# A nanobody against an archaeal oxidoreductase subunit

The surface this nanobody covers is a largely hydrophobic patch of helices and loops, with charged residues around its edge. It belongs to the delta subunit of an archaeal 2-oxoglutarate oxidoreductase. Every structure here is a computed model, and every binding outcome is a prediction rather than a measurement.

Target sequence: MSLNQQTQVSTRGKKSFEVLVIKDRCKECSLCIELCPPKILERDSSYNRFGYRPTRVTDNSKCVGCRICEYACPEFAIFVKEVKQ

Starting nanobody, numbered sequentially: EVQLVESGGGLVQPGGSLRLSCAASGVTSYYYFMGWFRQAPGKGREFVATHMDEGDGYRTNYADSVKGRFTISRDNAGNSVYLQMNSLRAEDTAVYYCLFVGDDKYDDDPMPAYWGQGTQVTVSS

Folding the sequences together gives this model.
Amino acid sequence: MSLNQQTQVSTRGKKSFEVLVIKDRCKECSLCIELCPPKILERDSSYNRFGYRPTRVTDNSKCVGCRICEYACPEFAIFVKEVKQ
Amino acid sequence: EVQLVESGGGLVQPGGSLRLSCAASGVTSYYYFMGWFRQAPGKGREFVATHMDEGDGYRTNYADSVKGRFTISRDNAGNSVYLQMNSLRAEDTAVYYCLFVGDDKYDDDPMPAYWGQGTQVTVSS
Repeated sequence: MSLNQQTQVSTRGKKSFEVLVIKDRCKECSLCIELCPPKILERDSSYNRFGYRPTRVTDNSKCVGCRICEYACPEFAIFVKEVKQ
Repeated sequence: EVQLVESGGGLVQPGGSLRLSCAASGVTSYYYFMGWFRQAPGKGREFVATHMDEGDGYRTNYADSVKGRFTISRDNAGNSVYLQMNSLRAEDTAVYYCLFVGDDKYDDDPMPAYWGQGTQVTVSS
């Protein structure tokens, strides 16, 4: 082990985020899926009660908290909130 | 820390044009996403236009309300994004914010998202 290669510790804070989908509001426009930078959103295989396949989150741990999905959704069906650790 | 600086806002008559710019300062990360959002008084922030990186073929997306009137572009270095706004209307009045989402080169760090401070666009006769 080289002792001289570990001279600095990152002080970057880590924040966690949760993506919440209100499935019955979603009308399958797919804009949130297309715009998500970590690509963690996809179309669900299940249908909501209005016959649409809503957005589902594939890996919430990769959400970066940008809120692009929230601000892009015309139906107000998807939201991002910070989770305290 | 990266800071984003928007510019190019102002007062313009209906039918006029403005060009917004947003530049990242500091050490440059690779940016997967660059975009413009806006917030009118008393309303929530809404999506306007986005520009993806080379890995997504530099794909662009526009809100329906601006299609055909607004054009997003970026510089070759990937540190600046622009919004050309033509045929402006009163409903385009808002504070416009840019957003960059990049990659931190350290494996254990999150993918950071950077917002600008906003630039005012006012469309009034």

At the outset, binder framework residues F37, R45, F47 and W115 gather around target Y71. Binder T50 and M52 cover target L35, while F33 lies against target P37 and I68. Each variant builds on the current lead, initially this design.

## Around the target's proline loop

Is F33P/R59E/D109F an upgrade over the starting design? No, it's predicted to be a large downgrade, with no reliable pose. Binder F33 loses the ring that covered target P37 and I68, and E59 puts an acid where arginine grazed target E34. Either could hurt, and a contribution from D109F can't be excluded.

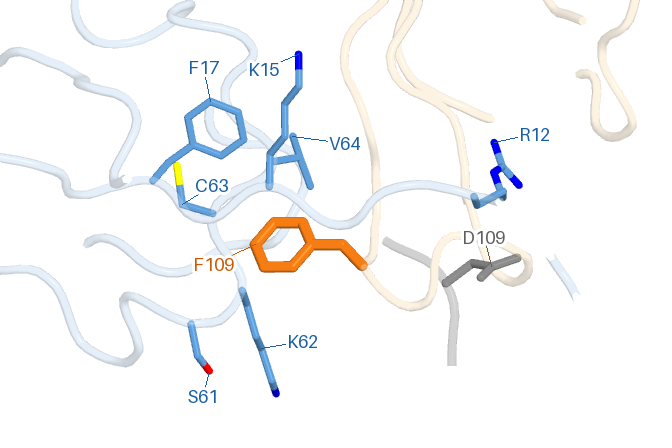
D109F near target K15, F17 and V64, with the old side chain gray, the new one orange and target residues blue. Here and below, any dashes link polar atoms that lie close in one sampled model; the discussion ignores those that don't recur across predictions.

How does binding shift, if at all, with M52I/P110E/M111Y? It shifts upward in the model, and this becomes the current lead. Binder E110 makes a salt bridge to target K15, which proline could not. I52 stays on target L35, and Y111 keeps target V64 but leaves P38. The binder also repositions, pairing its E54 with target K39, so the credit can't be assigned to one change.

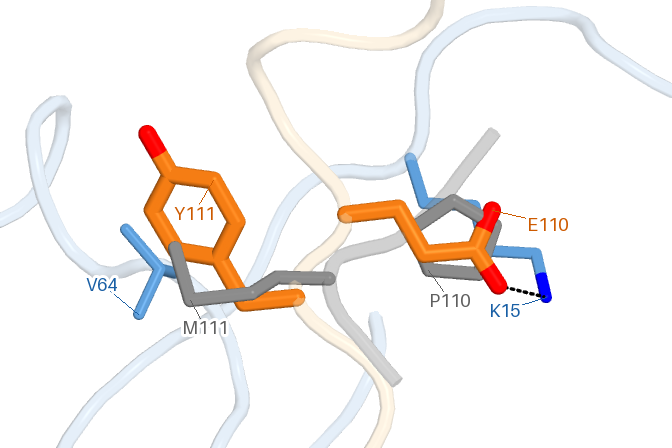
M111Y and P110E with target K15 and V64.

Does binding rise after F33L/Y106Q/Y111F? No, it's predicted to fall. Binder L33 still touches target I68, and position 106 stays out of contact. Lacking tyrosine's hydroxyl, F111 sits on target P37 and P38 instead of V64, while the bridge from binder E54 to target K39 disappears. The new packing apparently doesn't repay the losses.

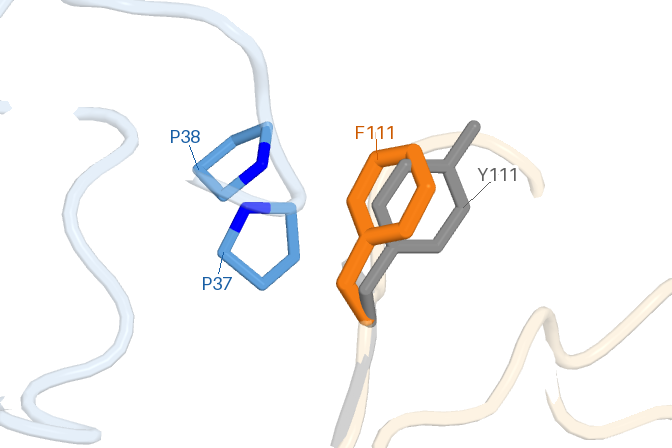
Y111F with target P37 and P38.

What effect does I52L/L99D/D107A have on binding? A strongly unfavourable one is predicted, and no dependable pose emerges. Leucine preserves the greasy character of binder 52, and D107 only brushed target R12. The likelier culprit is L99D, which puts a charge beside target I68 and Y71, where shedding water would be costly.

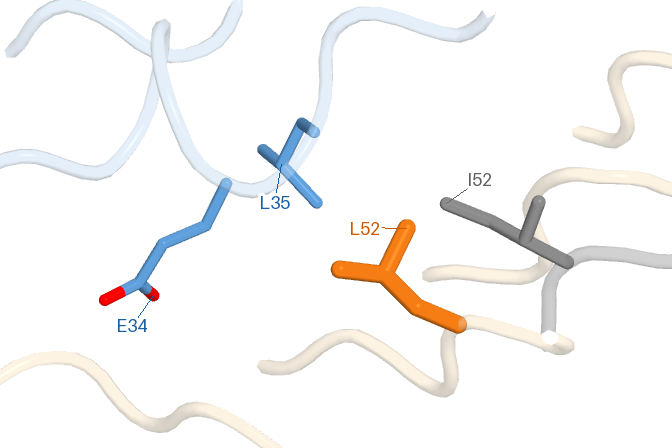
I52L with target E34 and L35.

Is D107M/Y111D an improvement over the current lead? No, it's a computed step backward, with the pose left uncertain. Binder 107 gives up only a glancing touch on target R12. At 111, a small acid replaces the ring that covered target V64, probably a poor match for that nonpolar side chain.

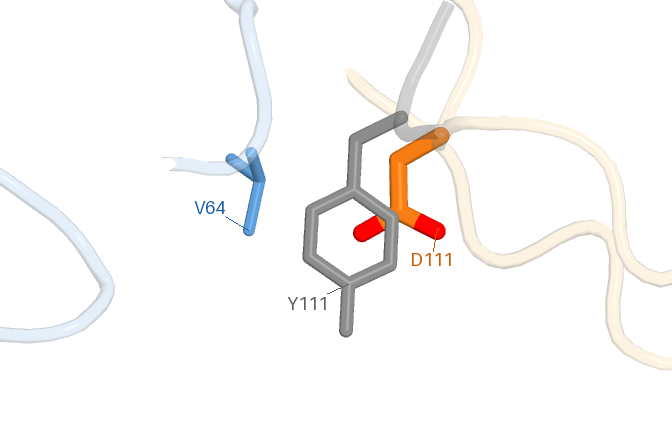
Y111D with target V64.

Is F33A/E54W/R59N an upgrade? Yes, the model calls it one, and it takes over as the current lead. Binder W54 trades the salt bridge to target K39 for broad packing on P37, P38 and V64, and binder I52 now reaches P37 too. N59 gives up a hydrogen bond to target E34's backbone but removes a positive charge near K39. A33 only skims target I68, so a ring there is evidently dispensable in this combination.

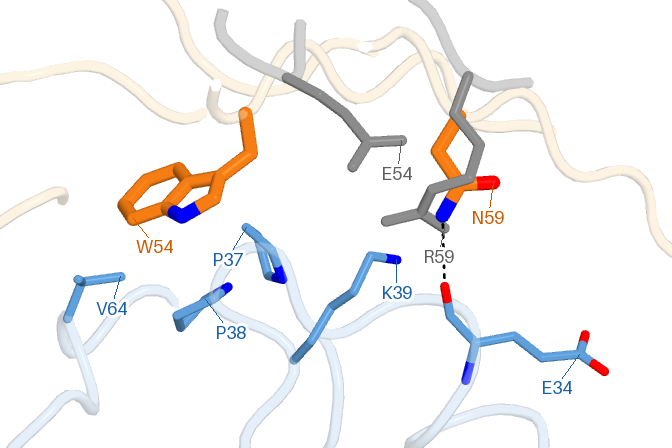
E54W and R59N with target E34, P37, P38, K39 and V64.

## CDR3 and the target's K15 and V64

Which way does binding move with D109N/E110R/Y111L? Sharply downward, by prediction, and the model can't settle on a pose. Binder E110 was paired with target K15, so arginine turns an attraction into a likely repulsion. The variant also removes a nearby acid at 109 and the ring over target V64.

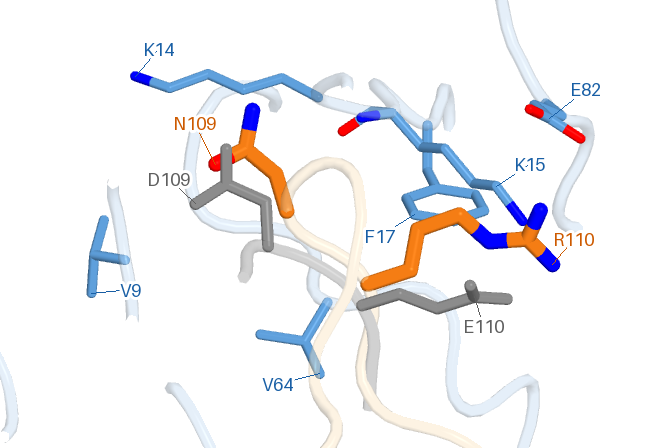
E110R and D109N with target K14, K15, F17 and V64.

Does V101L/P112Y raise binding? No, modelled binding falls. Binder V101 rested on target C66 and I68, whereas the longer leucine lands on P37 and V64 in a shifted pose. Y112 finds no lasting contact. Valine may fit better, or losing proline may loosen CDR3.

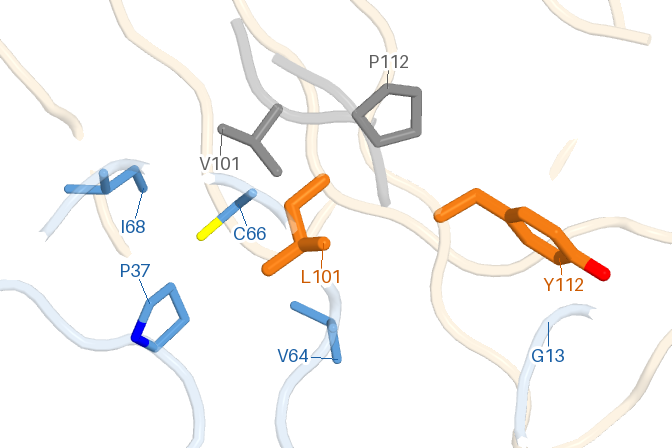
V101L and P112Y with target P37, V64, C66 and I68.

What does P112Y/A113T do to binding? It's predicted to suffer. Binder T113 gains a hydrogen bond to target V64's backbone and leans on C66, but the pose moves: binder W54 leaves V64, and the framework loses contacts with target L31 and A72. Both variants containing P112Y slip, hinting that the proline helps shape the loop, though it is never changed alone.

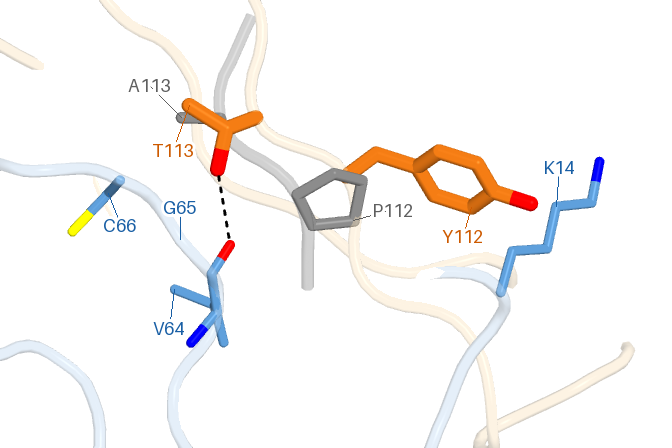
A113T and P112Y with target V64, G65 and C66.

## CDR2 and the neighbouring CDR3 loop

Does W54Q/Y106H/D108N improve on the current lead? No, the prediction is a step backward. Binder Q54 hydrogen-bonds to the backbone of target E34 and C36 and touches K39, but abandons P37, P38 and V64 as the pose shifts. Neither H106 nor N108 holds a contact. Polar bonds, which must compete with water, seem a poor exchange for tryptophan's packing.

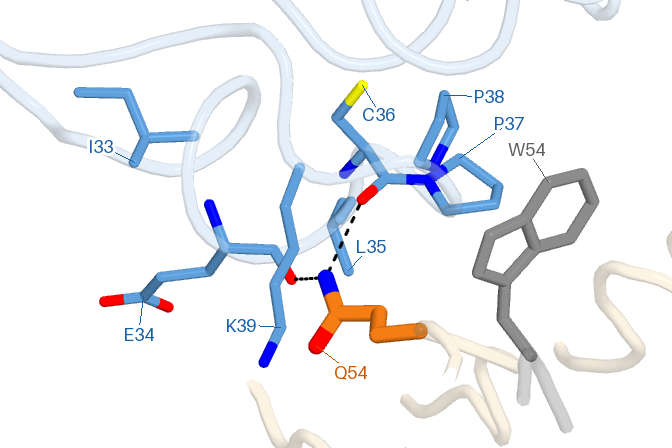
W54Q with target E34, C36, P37, P38 and K39.

Is L99G/Y106V/E110Y an upgrade? No, it's a steep predicted downgrade, and the binder can't be placed with confidence. Binder Y106 had no stable contact to lose, but tyrosine at 110 cannot keep the salt bridge to target K15. Glycine at 99 may also leave a gap beside target I68.

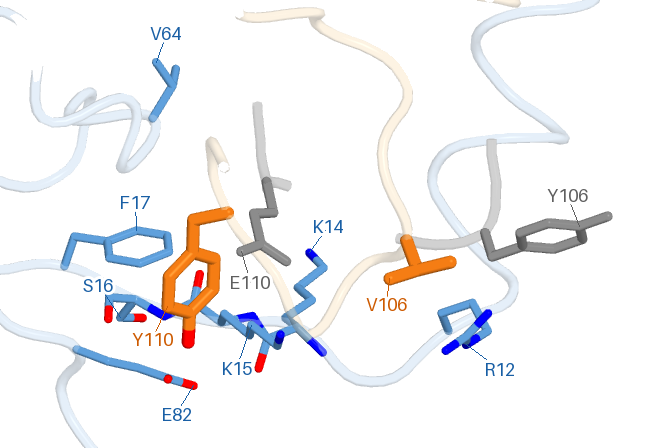
E110Y and Y106V with target K15, F17 and V64.

How does binding respond to D109N/Y111R? It shifts downward in the model. Binder N109 loses its faint touch on the target. R111 leaves target V64 for K15 and F17, bringing two positive charges together. That repulsion may drive the accompanying movement, in which binder I52 and W54 both come off target P37.

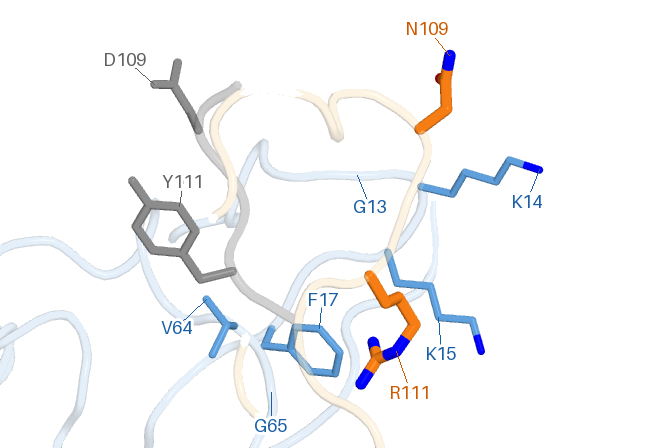
Y111R and D109N with target K15, F17 and V64.

Does binding rise after W54Y/D108E/Y111F? No, it's expected to fall steeply, and no trustworthy pose remains. The changes look conservative, yet they alter both binder rings that touch target V64. Tyrosine may be too small to stand in for W54, and Y111's hydroxyl may matter, but the contacts can't explain so large a drop.

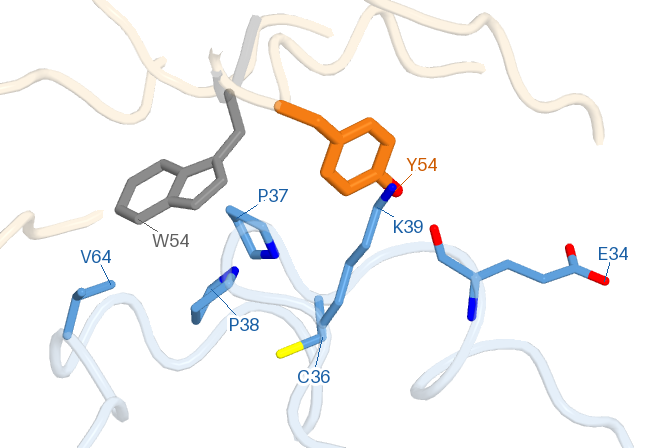
W54Y with target P37, P38 and V64.

What is the effect of S29T/I52S/D107N? It's very unfavourable for predicted binding. Binder I52 covered target L35 and P37, and the small, polar serine holds neither. The pose shifts, and binder W54 loses target V64. Since positions 29 and 107 made little or no contact, the missing hydrophobic bulk at 52 is the most plausible cause.

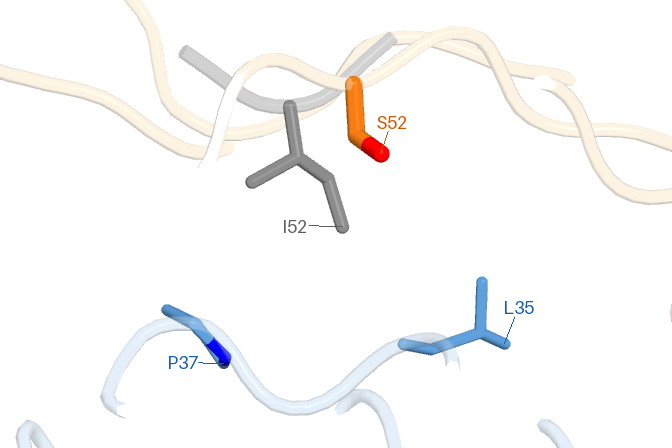
I52S with target L35 and P37.

## Target I68 and the K39 edge

Is L99W/D109N an improvement? No, it's predicted to be on par, so the current lead stays. Binder W99 presses on target I68, which leucine only grazed, while N109 drops out of contact. The shifted pose also pairs binder D56 with target K39. These additions bring no net gain, but position 99 appears to have room for a large ring.

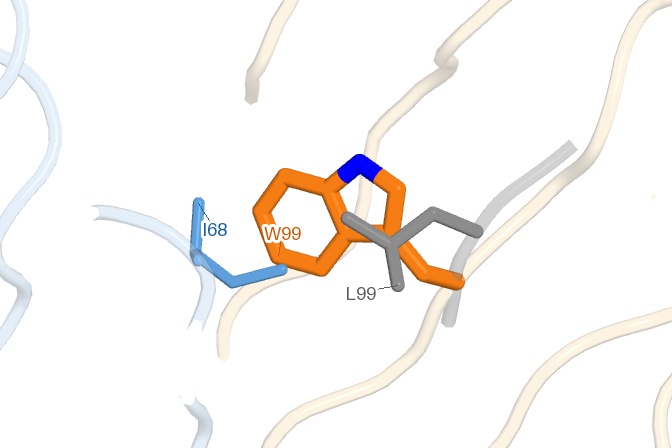
L99W with target I68.

Is G57D/N59R an upgrade over the current lead? Yes, it's a predicted upgrade, and it is carried forward. Binder D57 forms a salt bridge with target K39, where glycine offered nothing. The restored R59 hydrogen-bonds to the backbone of target E34, C36 and P37, where asparagine only brushed K39. Arginine does bring its charge close to that lysine, which the new aspartate may offset.

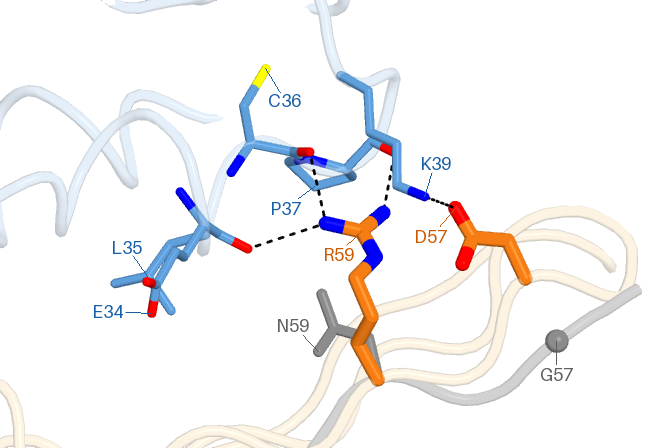
N59R and G57D with target E34, C36, P37 and K39.

## What this target wants

That last variant is the best design overall, carrying F33A/M52I/E54W/G57D/P110E/M111Y relative to the start. It is predicted to bind far better, with a confidently modelled interface.

Final sequence: EVQLVESGGGLVQPGGSLRLSCAASGVTSYYYAMGWFRQAPGKGREFVATHIDWGDDYRTNYADSVKGRFTISRDNAGNSVYLQMNSLRAEDTAVYYCLFVGDDKYDDDEYPAYWGQGTQVTVSS

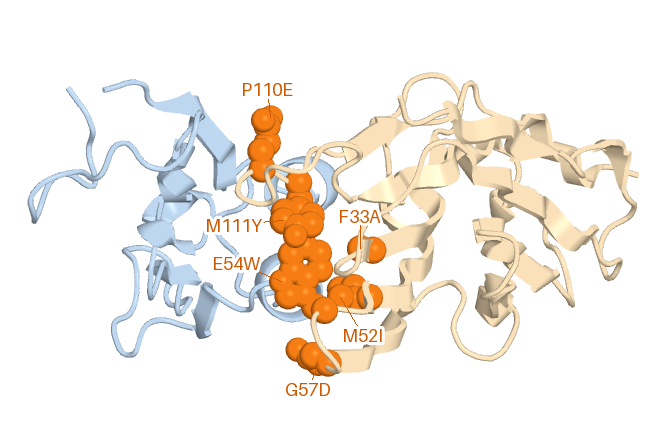
The final complex, with the target pale blue, the binder pale orange and side chains that differ from the start as orange spheres.

The predictions favor a hydrophobic centre. Binder F37, F47 and W115 supply aromatic cover for the target helices at L31, L35, Y71 and A72. Isoleucine at binder 52 spans target L35 and P37, while tryptophan at 54 and tyrosine at 111 share target V64. Over target C66 and I68, valine suits binder 101, and leucine or tryptophan serves at 99.

At the edge, they favor acids facing the target's lysines: binder E110 for K15 and D57 for K39. Alongside D57, arginine at 59 supplies hydrogen bonds to the target backbone.

Because these changes come in groups, the individual preferences remain inferences. The models argue against small polar residues at binder 52, glycine or an acid at 99, positive charge near target K15, and replacing W54, E110, Y111 or P112.